Biochemist: A phenylalanine flanked by two arginines on a helix stands out at this site. What are the molecules?

Structural biologist: The target is a homotrimeric ring hydroxylase catalytic domain-containing protein from Pseudomonadota, possibly just one domain. The binder is a nanobody, numbered sequentially along its chain. Nothing here has been made or assayed; all structures and outcomes are predictions.

Biochemist: Then we start from these sequences.

Target: MGNKIGWDHKSKWTIGNAEWKSTVRNVFRNPDRITRDGSRFVYEKTLPRTVGRTPEGEALTKVRVVVESNGDLVTAFPQSVFRDVKTTDLIL

Starting nanobody: QVQLQESGGGLVQPGGSLRLSCAASGSTSDIYVSGWYRQPPGKQREWVATILLIRIISYADSVKGRFAISRDNAKNTVYLQMNDLKPEDTAVYYCNARDILDGSWGQGTQVTVSS

Backbone model:
């Protein structure tokens, strides 16, 4: 349960550095969902291809990009599911 | 490549107002994040305000309710309206425009708030 739902914190990218950068930009520019996490914003998008895997080898097509309120990138990683959030944290 | 030019700084009395402008030229379609930073005398540069395209606006606590960031997409220009200015707002103000990974800085405009 935890590994498949919002707990893919050990997931790894399977794409190269250039594709990683373009992917992060795409998620930030054209997200499927934006949510608030305290002072941070979380951008999420489902991609049409595998971009990462869990340690168990599960293919990941979702990407989570976390930014500070000033817009600085905090982290970006592939994930199995979108964040489980309250409606009041949903921006998009 | 994006080039940024700040303007609108100057000397103003406490309680006064100024509007800063940041005009962008070059590869402006690469801009997703625009922001204002300031460097007070003898201090490190600090964040003031950010606009993420036109959907999300954030401010440092010290300027909330007094400063307003906005964008004119037709002019590729970001503004910082500064009201109720205080001596603590004295700084060189810099604009920053970037995608989430890379960006450019302006050369700065001096704002001095003094009696």
């Amino acid at each position: 349960m935890g590994n498949k739902i919002g707990w893919d914190h050990k997931s790894k990218w399977t794409i190269g550095n250039a594709e990683w950068k373009s992917t992060v930009r795409n998620v930030f520019r054209n997200p499927d969902r934006i949510t608030r996490d305290g002072s941070r914003f979380v951008y999420e998008k489902t991609l049409p291809r595998t971009v990462g895997r869990t340690p168990e080898g599960e293919a990941l097509t979702k990407v989570r990009v976390v930014v500070e309120s000033n817009g600085d990138l905090v982290t970006a990683f592939p994930q199995s599911v979108f964040r489980d959030v309250k409606t009041t944290d949903l921006i998009l | 490549q994006v080039q940024l030019q700040e303007s609108g700084g100057g000397l103003v009395q406490p309680g006064g107002s100024l509007r800063l402008s940041c005009a962008a030229s070059g590869s402006t379609s690469d801009i997703y994040v625009s922001g204002w930073y300031r460097q007070p005398p003898g201090k490190q540069r600090e964040w003031v305000a950010t606009i993420l395209l036109i959907r999300i606006i954030s401010y440092a606590d010290s300027v909330k309710g007094r400063f307003a960031i906005s964008r004119d997409n037709a002019k590729n220009t970001v503004y910082l309206q500064m009201n109720d200015l205080k001596p603590e707002d004295t700084a060189v103000y810099y604009c920053n425009a970037r995608d989430i990974l890379d960006g450019s800085w302006g050369q700065g405009t001096q704002v001095t708030v003094s009696s």

How do they meet?

Structural biologist: The nanobody's CDR1 covers target Phe28 and Arg29, and CDR3 lies by target Arg25 and Asp72. CDR2 reaches the target's strand residues Ile34 and Phe41 and its Ser69–Asn70 loop.

Biochemist: How does a candidate with S29R, V33F and L52H fare?

Structural biologist: It scores below the start. Phe33 still touches target Phe28, while His52 trades that ring for a hydrogen bond to target Tyr43. The binder's new Arg29 finds no steady partner. Three hydrogen bonds to the backbone of target Ser69–Gly71 disappear, which may explain the drop.

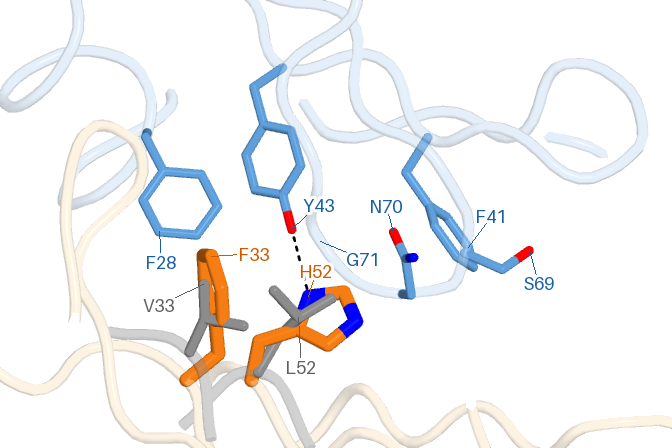
V33F and L52H near target Phe28, Tyr43 and Gly71, with old side chains gray, new ones orange and target residues blue. Each close-up shows one of several predicted models, with close polar atoms joined by dashes; the text goes by what most predictions agree on, which may be fewer bonds.

Biochemist: What about S58I and D99Y?

Structural biologist: They score far below the start. In CDR2, Ile58 gains target Phe41 but gives up serine's hydrogen bond to the target Ser69 backbone. In CDR3, neutral Tyr99 cannot replace aspartate's salt bridge with target Arg25.

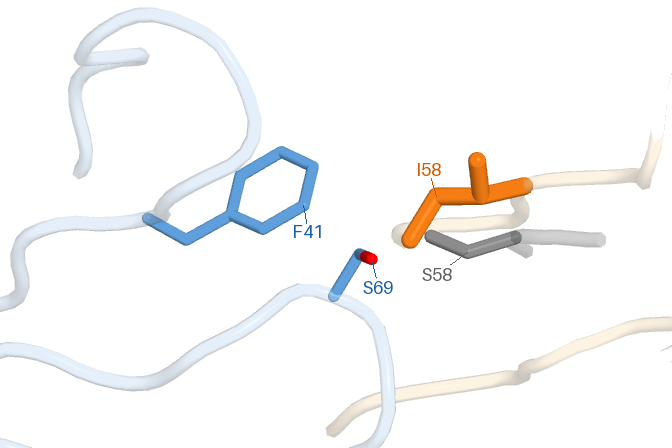
S58I beside target Phe41 and Ser69.

Biochemist: And R55F, R98Q and D99K?

Structural biologist: This candidate scores below the start. Previously idle position 55 now touches target Ile91. However, Gln98 keeps only a hydrogen bond to target Asp72, where arginine had a salt bridge and backbone bonds. Lys99 loses target Arg25, plausibly through like-charge repulsion.

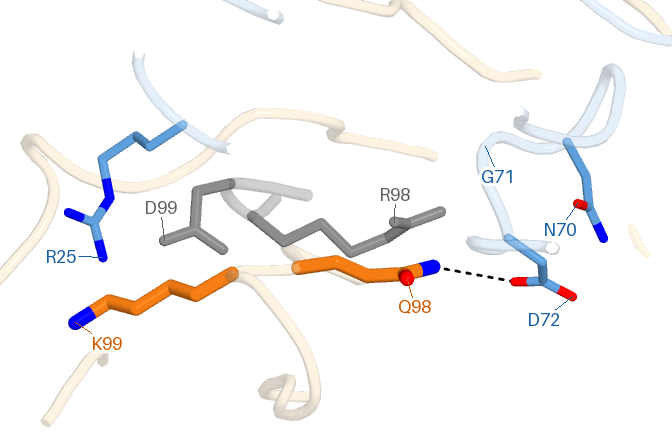
R98Q and D99K with target Arg25 and Asp72.

Biochemist: Suppose we take Y32E, S58Y and R98L.

Structural biologist: That scores far below the start, with no reliable binding arrangement. Tyr32's packing against target Phe28 and Arg29 is at stake, as are the loop bonds of Ser58 and Arg98, but blame cannot be assigned.

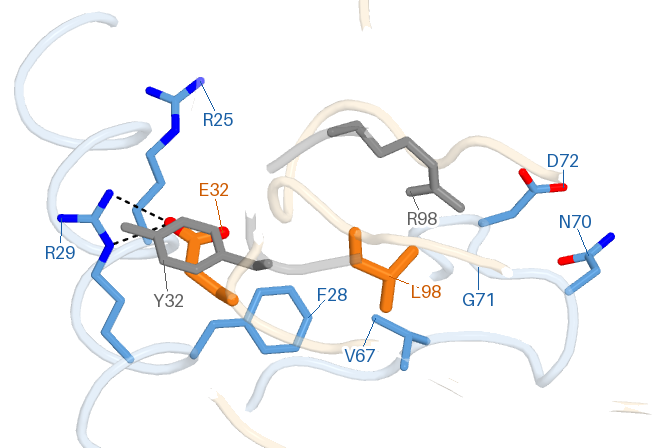
Y32E and R98L near target Phe28, Arg29 and Asp72.

Biochemist: Next, S29D, V33Y, R55I and I56Y?

Structural biologist: Far below the start is where these score, and the nanobody's placement is uncertain. Tyrosines may be too bulky where Val33 meets target Phe28 and Ile56 meets target Ile34 and Phe41.

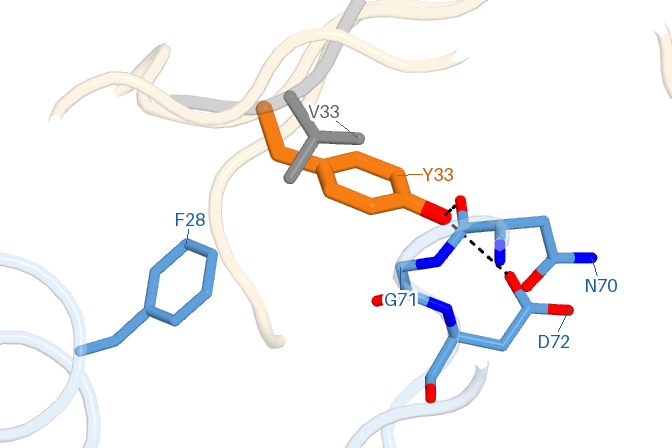
V33Y near target Phe28 and Gly71.

Biochemist: What do D30S, L53A and L101D do?

Structural biologist: They score above the start, giving a new running best. Leu101 lay against target Lys21 and Arg25; Asp101 forms a salt bridge with that arginine, and an acid suits such positive surroundings. Ser30 and Ala53 only graze the target, and Ser58 loses its backbone bond. The bridge is the likeliest contributor, though it is not isolated.

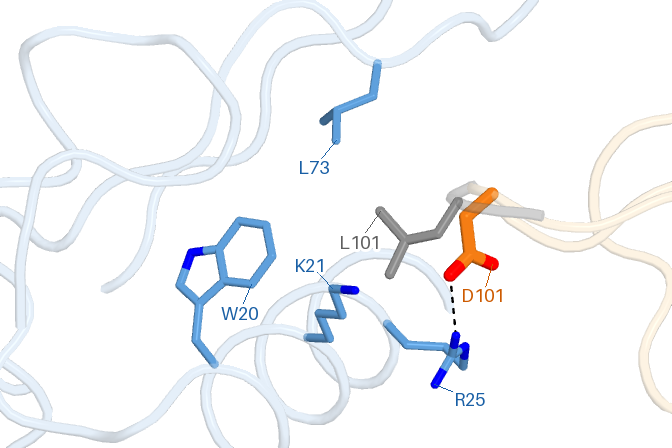
L101D beside target Lys21 and Arg25.

Biochemist: On that design, S30D, I57L and S58A?

Structural biologist: The candidate scores level with the running best, so it is not kept. Asp30 adds a salt bridge to target Arg29, Leu57 stays out of contact, and Ala58 touches target Ser69 as serine does. The contacts don't explain why the extra bridge brings no net gain.

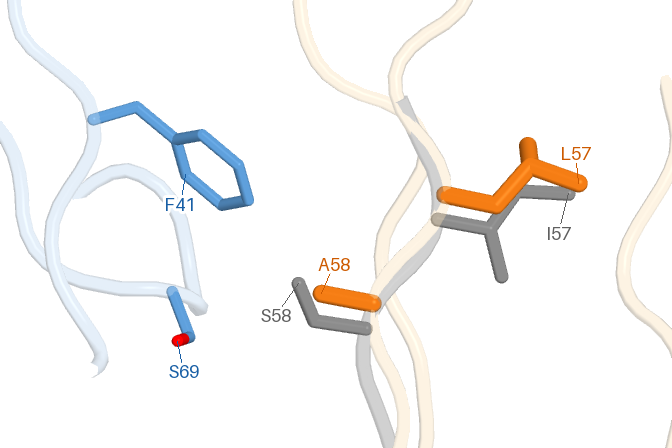
S58A and I57L near target Phe41 and Ser69.

Biochemist: How about I56G, S58T and R98H?

Structural biologist: They score far below the running best. Glycine removes the side chain that covered target Ile34, Phe41 and Ile91, probably leaving that hydrophobic patch bare. His98 only brushes target Asp72, without arginine's bonds. Thr58 does hydrogen-bond to the target Ser69 backbone.

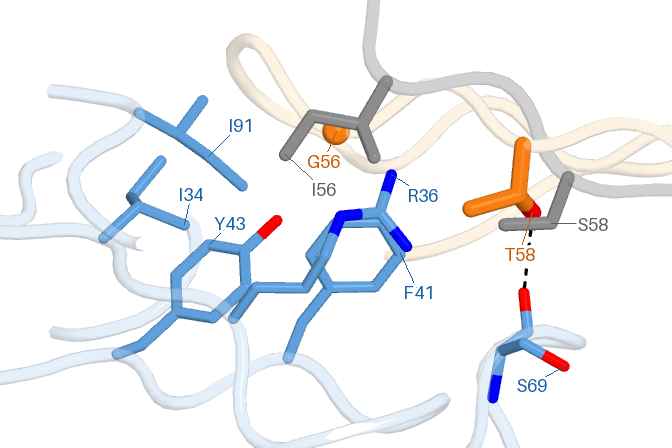
S58T and I56G with target Ile34, Phe41, Ser69 and Ile91.

Biochemist: And S58Q, D99Y, I100W and D101E together?

Structural biologist: The set scores far below the running best. Gln58 adds contact with target Phe41, but Tyr99 forfeits bridges to target Arg25 and Arg29. Trp100 leaves target Phe28, Val67 and Leu73 for Lys21, and Glu101 switches from target Arg25 to Lys21. CDR3 seems to lose its hold on the arginines.

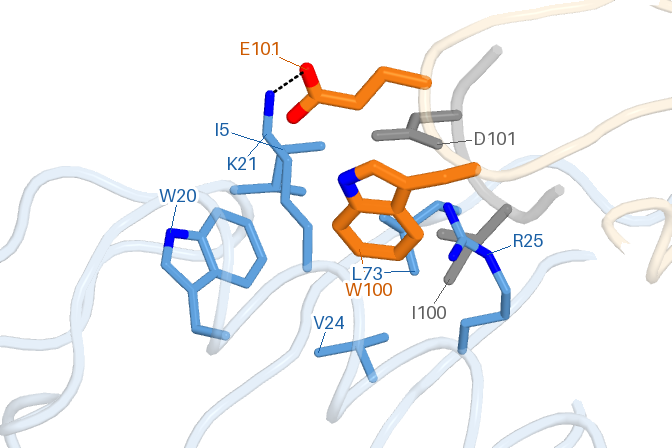
I100W and D101E near target Lys21 and Arg25, with the old binder laid onto the new pose.

Biochemist: What happens with S30D, I56V, I57L and I100V?

Structural biologist: This scores above the running best and replaces it. Restored Asp30 bridges target Arg25 and Arg29, and Leu57 grazes target Phe41. Val56 keeps isoleucine's three hydrophobic partners, while Val100 moves from target Phe28, Val67 and Leu73 to Lys21 and Val24. S30D and I57L appeared in the earlier tie, so the smaller valines may be what helps.

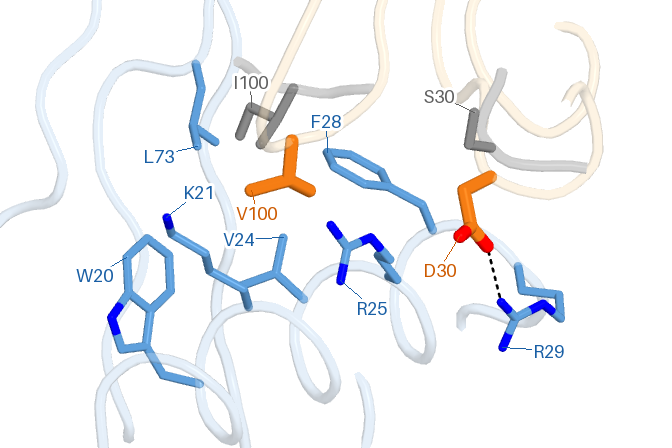
I100V and S30D near target Lys21, Val24, Arg25 and Arg29, with the old binder laid onto the new pose.

Biochemist: From there, V33A and R98L?

Structural biologist: The pair scores above the running best and is carried forward. Ala33 retreats from target Gly71, and Leu98 rests on it, giving up arginine's bonds to target Asn70 and Asp72. Framework Tyr37 gains a hydrogen bond to target Asn70, and Asp99 bridges target Arg25. Smaller side chains may let the loop settle better. R98L also appeared in a much poorer candidate, so context seems to matter.

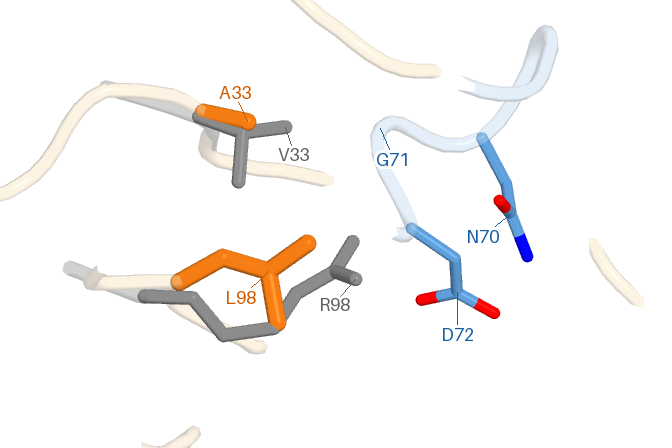
R98L and V33A beside target Asn70, Gly71 and Asp72.

Biochemist: What of S29Y, V56M and S58Y?

Structural biologist: They score below the running best. Tyr29 packs against target Arg29 and still hydrogen-bonds to it, and Met56 keeps valine's partners. Tyr58 loses serine's bond to the target Ser69 backbone, and framework Trp47 loses that residue too, suggesting crowding.

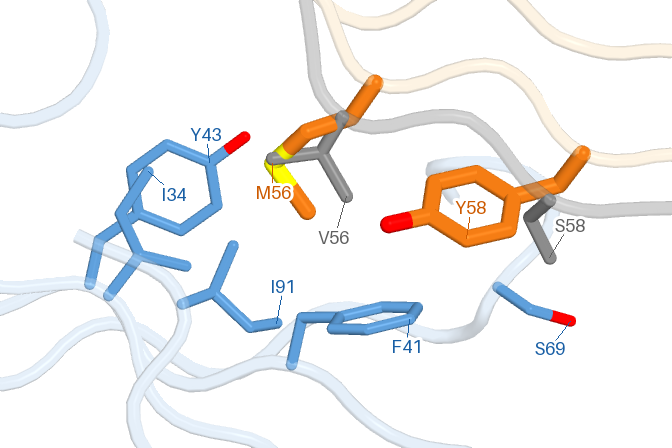
V56M and S58Y with target Ile34, Phe41 and Ser69.

Biochemist: Then I54H, S58A and L98S?

Structural biologist: These score about even with the running best, which stays. His54 shifts from target Pro31 to Ile34 and Leu92. Ala58 touches target Ser69 without a hydrogen bond, and Ser98 leaves target Gly71. Neither Ser58's bond nor Leu98's packing appears essential.

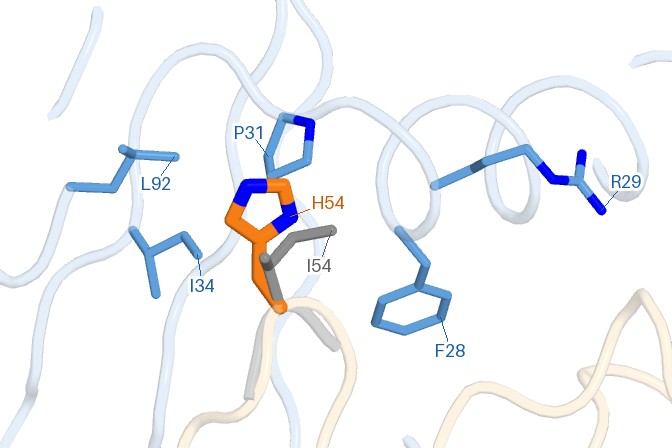
I54H near target Pro31, Ile34 and Leu92.

Biochemist: And Y32L with I54L?

Structural biologist: That scores below the running best. Leu54 keeps target Pro31 and adds Ile34. Leu32 packs along the target helix but lacks the hydroxyl for tyrosine's bond to the target Gly71 backbone. Asp101 also loses its bridge to target Arg25, so lost polar contacts may outweigh the extra packing.

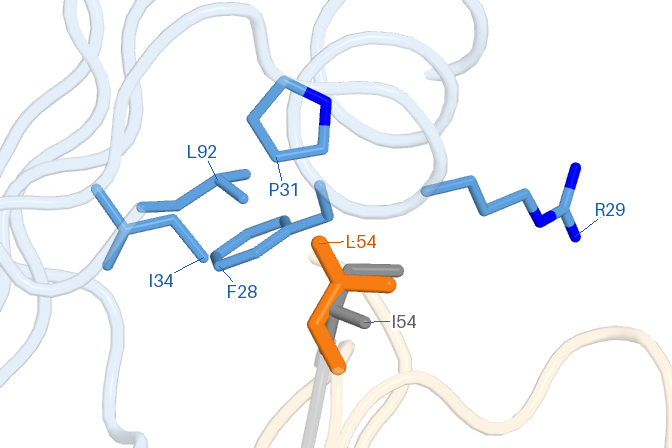
I54L beside target Pro31 and Ile34.

Biochemist: How do T50E, D99I and D101E do?

Structural biologist: They score far below the running best, and no dependable complex emerges. The substitutions alter Thr50, which bonds to the target Asn70 backbone, and two aspartates that bridge target Arg25. Any of them could be responsible.

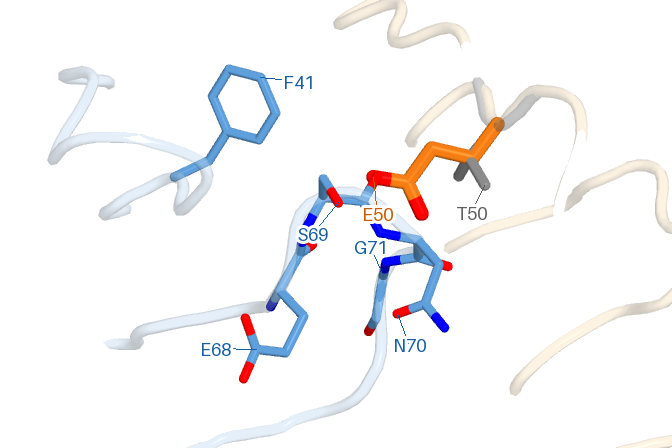
T50E near target Ser69 and Asn70, with the variant laid onto the earlier design's pose.

Biochemist: What about A33N, S58D and D101W?

Structural biologist: The candidate scores far below the running best, and the nanobody shifts. Asn33 hydrogen-bonds to target Phe28's backbone and Tyr43, Asp58 turns to target Arg36, and Trp101 spreads over the target helix. Yet position 101 loses its bridges to target Lys21 and Arg25, and Asp30 loses Arg25 too. The new contacts apparently cannot replace that charge pairing.

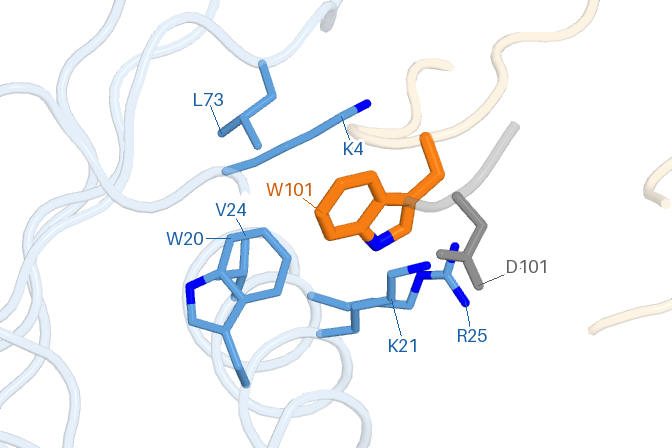
D101W with target Trp20, Lys21, Val24 and Arg25.

Biochemist: And T50N, I54H and S58Y?

Structural biologist: This scores below the running best. Asn50 preserves threonine's contacts with target Asn70, and His54 again moves to target Ile34 and Leu92. Tyr58 reaches target Arg36 but drops the Ser69 backbone bond, while framework Tyr37 and Trp47 lose contacts with the target loop. Bulk at 58 is again a suspect.

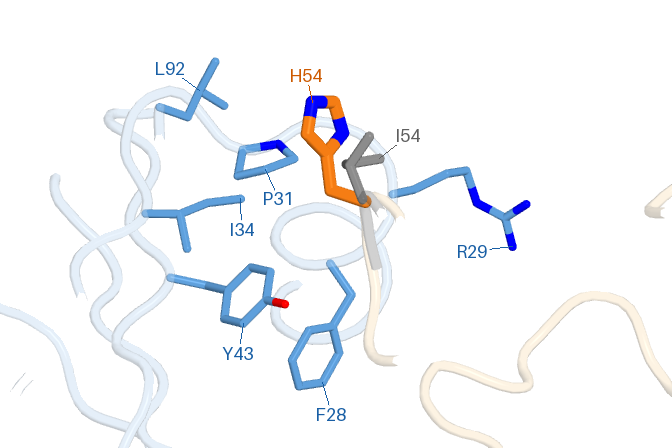
I54H among target Pro31, Ile34 and Leu92.

Biochemist: Which design is best overall?

Structural biologist: The one carrying V33A, L53A, I56V, I57L, R98L, I100V and L101D. It scores far above the start, with a confidently predicted interface.

Final nanobody: QVQLQESGGGLVQPGGSLRLSCAASGSTSDIYASGWYRQPPGKQREWVATILAIRVLSYADSVKGRFAISRDNAKNTVYLQMNDLKPEDTAVYYCNALDVDDGSWGQGTQVTVSS

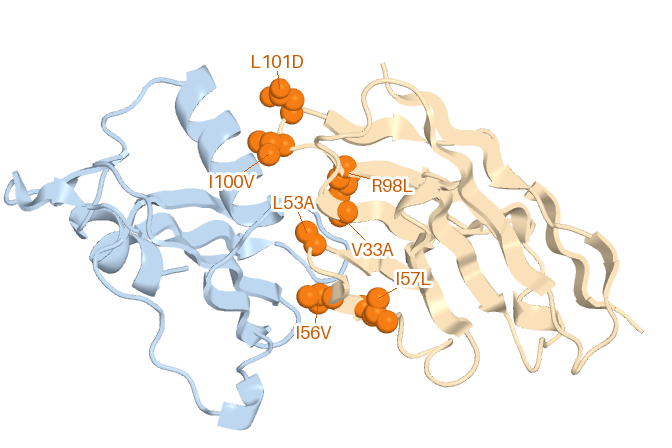
The final complex, with the target pale blue, the binder pale orange and side chains that differ from the start as orange spheres.

Biochemist: So what does this target want?

Structural biologist: The predictions favor aspartates at binder positions 30, 99 and 101, around target Arg25 and its neighbors Lys21 and Arg29. They favor compact hydrophobic side chains at 56, against target Ile34, Phe41 and Ile91, and at 100, against the helix. Tyr32 spans target Phe28 and Gly71, while Tyr37, Trp47 and Thr50 hold the target's Ser69–Asn70 loop. Position 98 tolerates leucine or serine.

Keep 33 and 58 small, and avoid glycine at 56, tryptophan at 100 or 101, and losing Asp99. Since every substitution comes with others, these preferences are inferred from combinations.